Target, an EthD domain-containing protein from Actinomycetota: MFKAVVLWERAPDADWYARHTELCKQVPGVTFRAGRILGSPAGKPDREQYAEFEFADRESFDRGMSSMEMGAAVEDGQTQGIPFHVYFVEVA

Starting nanobody, numbered sequentially along the chain: EVQLVESGGGLVQAGGSLRLSCAASGRTSSIYTMGWFRQAPGKERTFVARIFWFSGSTYYADSVKGRFTISRDNAKNTVYLQMNSLKPEDTAIYYCAALVFEEDNSPTNYWGQGTQVTVSS

All structures and outcomes here are computational predictions, and real binding may differ.

## Variant 1: Phe52Pro

Phe52Pro, in the binder's CDR2, is predicted to impair binding. The phenylalanine ring lies against target Met65, Ser66 and Ser67, and with proline the binder has no reliable placement. Proline removes the aromatic surface and restricts the backbone, either of which could be responsible. The starting design remains the template, the best design so far and the basis for the next variant.

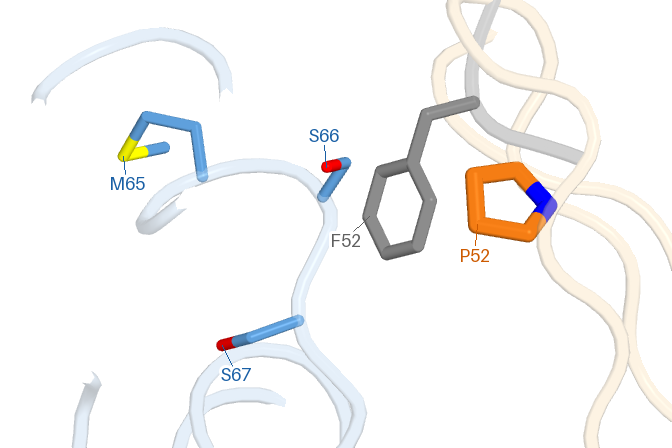
Phe52Pro, with the old side chain in gray, the new one in orange, and target Met65, Ser66 and Ser67 in blue. Dashes in these pictures mark polar contacts in a single prediction; only those that persist from model to model count as bonds in the text.

## Variant 2: Leu99Met/Asn105Gly

The CDR3 pair Leu99Met/Asn105Gly is superior by the score and becomes the template. Leu99 only grazes target Val74 and Gln78, whereas the longer, flexible methionine settles against Val74. Gly105 gives up asparagine's contact with target Tyr87 but keeps the backbone-to-backbone hydrogen bond with Val86. Binder Tyr32 also gains packing against target Met65, and binder Asp104 a backbone hydrogen bond to target Tyr87. Neither mutation can be credited alone.

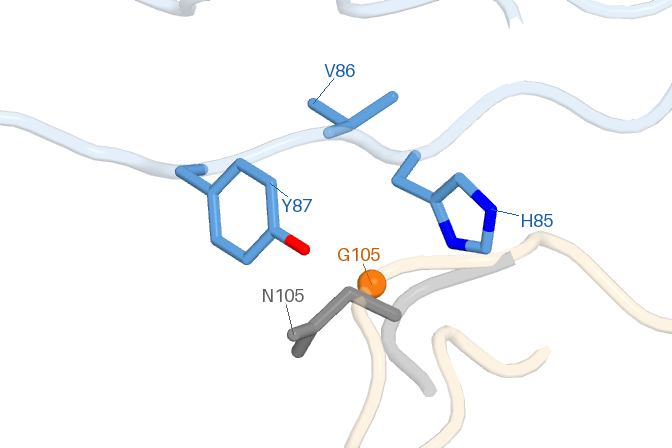
Asn105Gly beside target His85, Val86 and Tyr87.

## Variant 3: Gly105Ile

By the score, Gly105Ile in CDR3 is far inferior to the template. Glycine bonds to target Val86 through its backbone, while the isoleucine variant cannot be placed with confidence. Asparagine makes the same bond, so a side chain is allowed here. The likelier problem is a bulky, beta-branched one that distorts the loop.

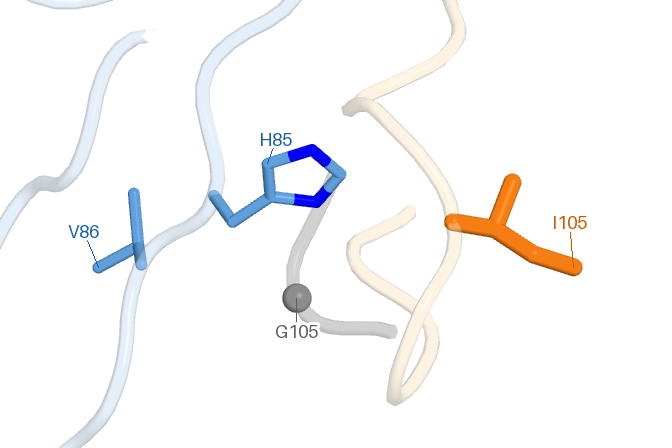
Gly105Ile overlaid on the template's pose, with target His85 and Val86.

## Variant 4: Phe54Ile/Thr108Val

Phe54Ile/Thr108Val is predicted to improve binding, and both mutations carry forward. In CDR2, Phe54 touches target Asp62 and Met65, and the smaller isoleucine keeps the Asp62 contact. In CDR3, Thr108 has no lasting contact and valine just brushes target Gln78. The benefit may be indirect, since binder Phe52 gains packing against target Met68 and binder Pro107 recovers a backbone hydrogen bond to Gln78 seen in the starting design.

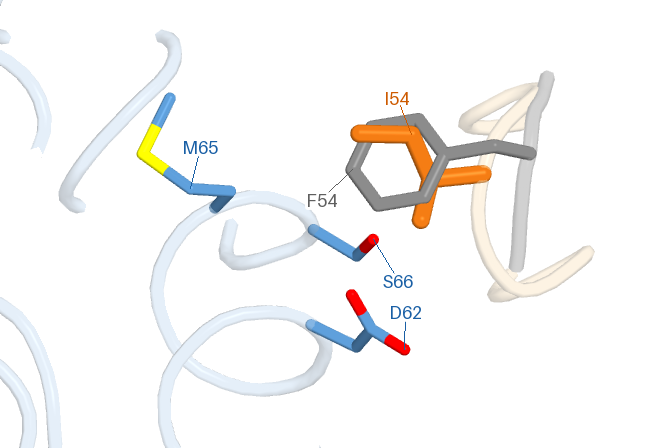
Phe54Ile with target Asp62, Met65 and Ser66.

## Variant 5: Ser106Val

Ser106Val, in CDR3, is inferior by the score, so the template stands. Serine skims target Phe84 and His85, while valine rests against His85. Binder Asp104 gains a salt bridge with target Arg47 and hydrogen bonds to His85 and Tyr87, but binder Ile54 loses contact with target Asp62. That loss in CDR2 may outweigh the gains in CDR3.

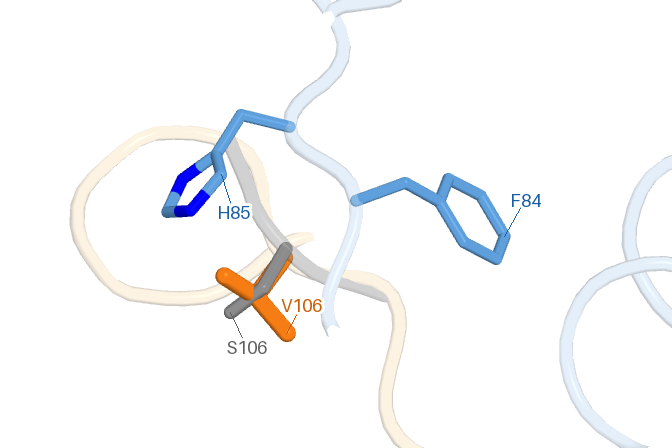
Ser106Val next to target Phe84 and His85.

## Variant 6: Val108Phe

Val108Phe, also in CDR3, is predicted to impair binding and is dropped. Like valine, the larger ring only brushes target Gln78. Binder Tyr59 gains a hydrogen bond to the backbone of target Met68, but binder Phe52 loses its Met68 contact and binder Pro107 its bond to Gln78. The extra bulk seems to shift the interface without adding packing of its own.

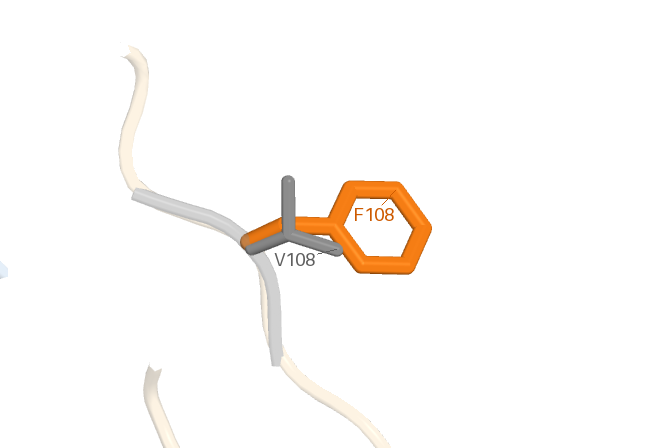
Val108Phe, with no target residue near enough to draw.

## Variant 7: Ser29Phe

The CDR1 mutation Ser29Phe is superior by the score and joins the template. Neither side chain makes a persistent contact with the target, and the only contact change is that binder Tyr59 leaves target Ser67. The contacts do not explain the improvement.

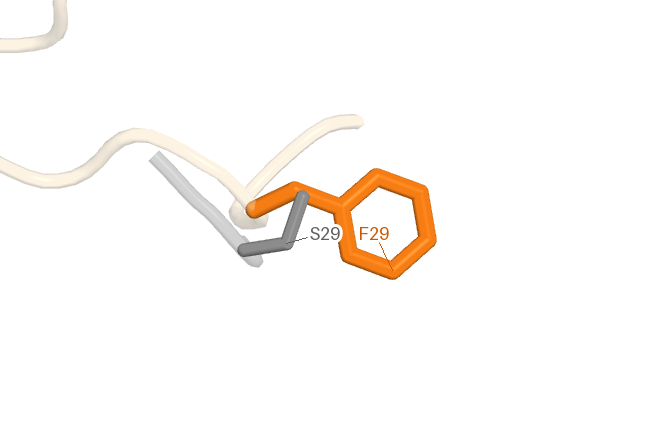
Ser29Phe, with no target residue within drawing range.

## Variant 8: Ile54Lys/Met99Ile

Ile54Lys/Met99Ile is predicted to impair binding severely. In the template, Ile54 of CDR2 now lies against target Asp62, Met65 and Phe88, and Met99 of CDR3 against target Val74. The variant yields no dependable complex. Lysine brings a charge to a largely nonpolar patch, despite the nearby Asp62, and isoleucine lacks methionine's reach, so either could be at fault.

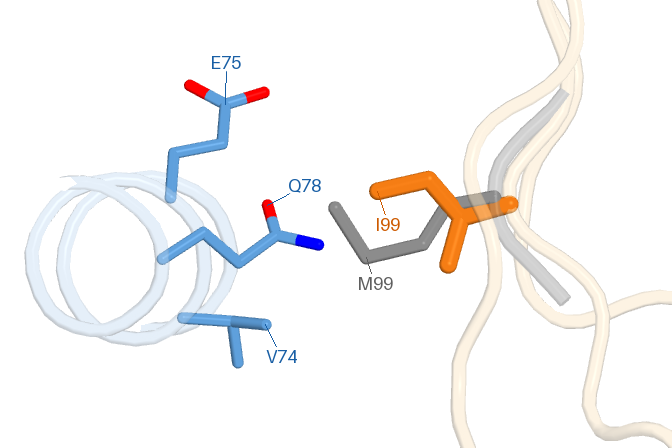
Met99Ile overlaid on the template's pose, with target Val74, Glu75 and Gln78.

## Variant 9: Phe52His/Asp104Ser

Phe52His/Asp104Ser is far inferior by the score, and its position on the target is uncertain. The template's Phe52 covers target Ser66, Ser67 and Met68, while its Asp104 leans on target His85 and makes backbone hydrogen bonds to His85 and Tyr87. Histidine is smaller and more polar than phenylalanine, and serine is shorter than aspartate and uncharged, so both CDR2 and CDR3 may lose support.

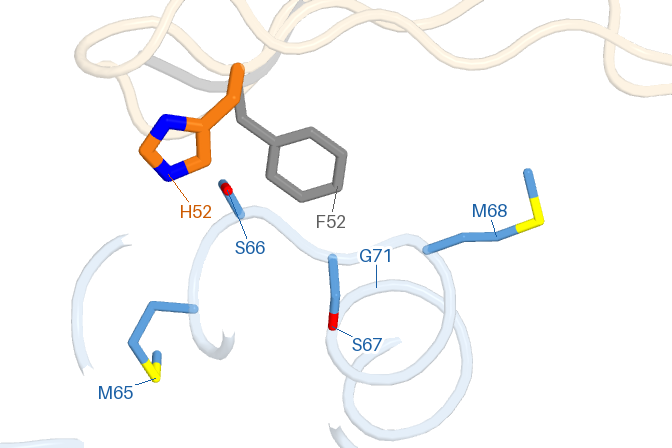
Phe52His among target Met65, Ser66, Ser67, Met68 and Gly71.

## Variant 10: Ser106Val

Ser106Val, now on the template carrying Phe29, is predicted to improve binding and is kept. Valine again turns serine's glancing contact with target His85 into packing, and binder Asp104 again gains the salt bridge with target Arg47 and hydrogen bonds to His85 and Tyr87. Asp104 loses its backbone bond to Tyr87, and binder Tyr32 and Pro107 stop packing against target Met65 and Gln78, respectively.

Unlike in variant 5, binder Ile54 stays on target Asp62, which may let the CDR3 gains count. The two templates differ only by Ser29Phe, so a residue outside the interface can reverse a mutation's predicted effect.

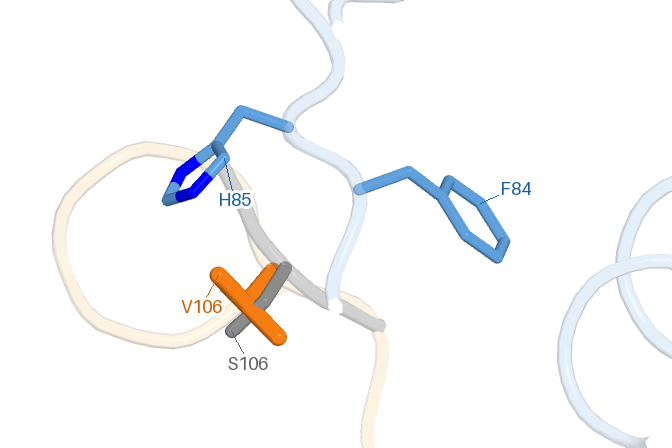
Ser106Val alongside target Phe84 and His85.

## Variant 11: Tyr32Arg/Asp104Lys

Tyr32Arg/Asp104Lys is predicted to impair binding greatly, and no convincing complex emerges. In the template, Tyr32 of CDR1 hydrogen-bonds to the backbone of target Met65, and Asp104 of CDR3 engages target Arg47, His85 and Tyr87. Lysine probably turns attraction to Arg47 into repulsion, while a flexible arginine may fail to reproduce the tyrosine's bond.

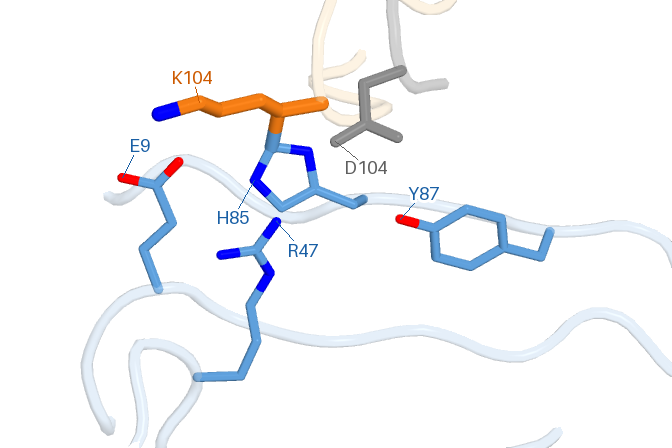
Asp104Lys with target Glu9, Arg47, His85 and Tyr87.

## Variant 12: Phe52Tyr/Phe101Asp

By the score, Phe52Tyr/Phe101Asp is far inferior, and its binding mode is unresolved. The template's Phe52 sits on target Ser66, Ser67 and Met68, and its Phe101, in CDR3, on target Val86 and Phe88. Aspartate would put a charge against that hydrophobic pair, and tyrosine's hydroxyl may crowd the CDR2 site. The two effects cannot be separated.

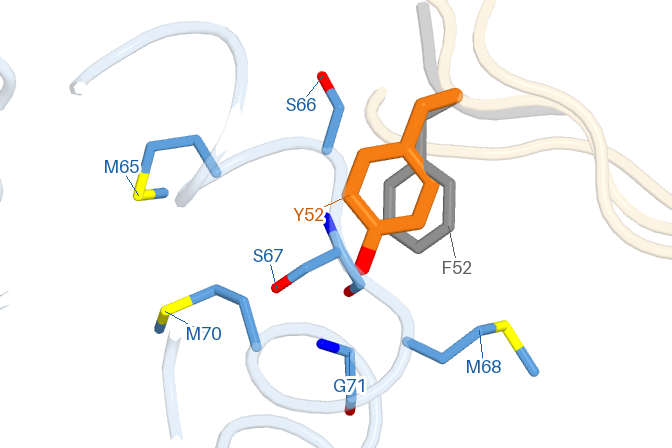
Phe52Tyr overlaid on the template's pose, with target Met65 to Met68, Met70 and Gly71.

## Variant 13: Tyr32Thr/Val106Tyr

Tyr32Thr/Val106Tyr is predicted to impair binding sharply, leaving the binder without a trustworthy placement. Threonine is probably too short to reach the backbone of target Met65 as Tyr32 does. In CDR3, tyrosine may be too large for the spot against target His85 that valine fills.

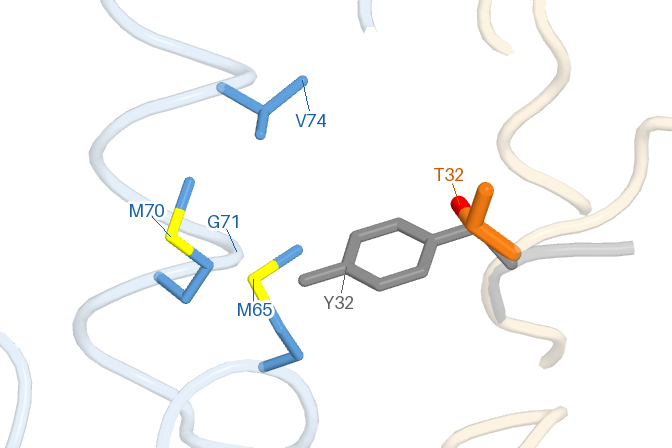
Tyr32Thr overlaid on the template's pose, with target Met65, Met70, Gly71 and Val74.

## Variant 14: Phe101Met/Asp104Asn

The CDR3 pair Phe101Met/Asp104Asn is far inferior by the score, with no reliable fit to the target. Methionine is hydrophobic but lacks the flat ring that meets target Val86 and Phe88. Asparagine keeps aspartate's shape but cannot form a salt bridge with target Arg47. At least one of these positions appears sensitive even to a conservative change.

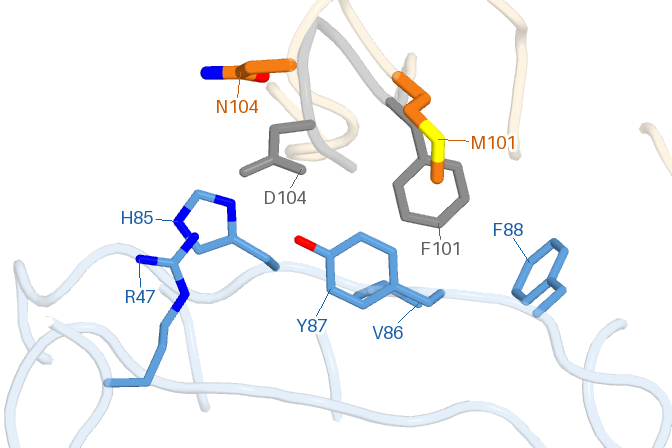
Phe101Met/Asp104Asn overlaid on the template's pose, with target Arg47 and His85 to Phe88.

## Variant 15: Val106Asn/Asn109Phe

Val106Asn/Asn109Phe, both in CDR3, is predicted to impair binding heavily, and the complex is poorly defined. The template's Val106 touches target His85, and its Asn109 hydrogen-bonds to target Gln78. The variant puts a polar amide at the packing site and a nonpolar ring at the hydrogen-bonding site, either of which is a plausible mismatch.

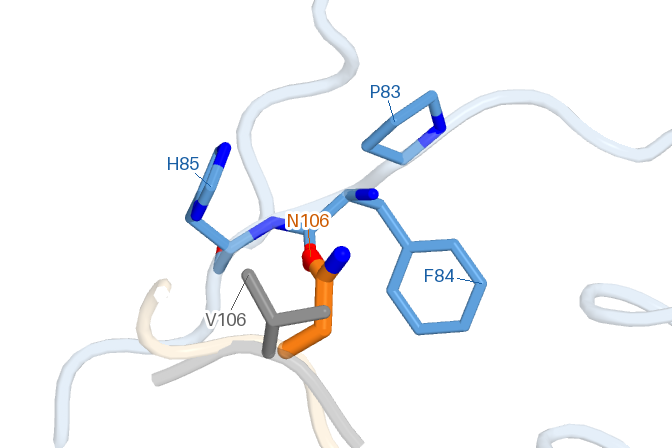
Val106Asn near target Pro83, Phe84 and His85.

## Variant 16: Ile54Val

Ile54Val, in CDR2, is far inferior by the score. Isoleucine reaches target Asp62, Met65 and Phe88, whereas valine, one carbon smaller, holds no consistent contact. Binder Arg50 and Phe52 also come off target Met68, although binder Tyr59 and Pro107 regain packing against target Ser67 and Gln78, respectively. Since phenylalanine also makes contact here, the position appears to need a minimum reach.

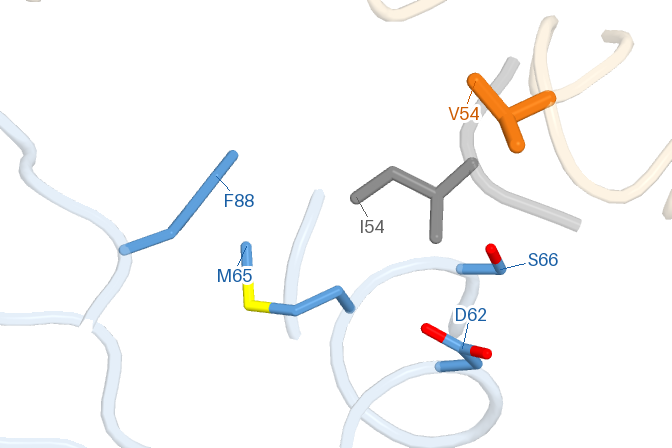
Ile54Val with target Asp62, Met65, Ser66 and Phe88.

## What the target wants

The best design is variant 10, which carries Ser29Phe/Phe54Ile/Leu99Met/Asn105Gly/Ser106Val/Thr108Val. It is far superior to the starting design by the score, and its interface is predicted with confidence.

Final sequence: EVQLVESGGGLVQAGGSLRLSCAASGRTFSIYTMGWFRQAPGKERTFVARIFWISGSTYYADSVKGRFTISRDNAKNTVYLQMNSLKPEDTAIYYCAAMVFEEDGVPVNYWGQGTQVTVSS

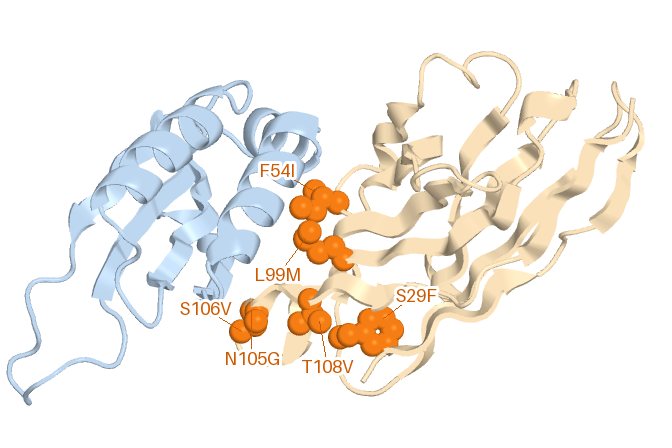
The whole final complex, with the target in pale blue, the binder in pale orange and side chains that differ from the start as orange spheres.

The predictions favor a CDR3 that follows the target's strand from Phe84 to Phe88. It has an aromatic Phe101 against target Val86 and Phe88, an acidic Asp104 facing target Arg47, His85 and Tyr87, and Gly105 pairing with the Val86 backbone. A compact Val106 on His85 helps in the template with Phe29, but not in the one without it. On the target's helix, binder Met99 and Pro107 supply nonpolar contact with Val74, while binder Arg50 and Asn109 provide a salt bridge to Glu75 and a hydrogen bond to Gln78.

Around target Asp62 to Met68, the favored binder packs with framework Phe47, Phe52 and a hydrophobic residue larger than valine at position 54. Its Tyr32, Ser55 and Tyr59 add hydrogen bonds to target Met65 and Ser66.

Single mutations argue against proline at binder position 52, valine at 54, isoleucine at 105 and phenylalanine at 108. Paired mutations suggest, less directly, avoiding charges at 54 and 101, loss of the negative charge at 104, and replacement of the aromatic residues at 32, 52 and 101.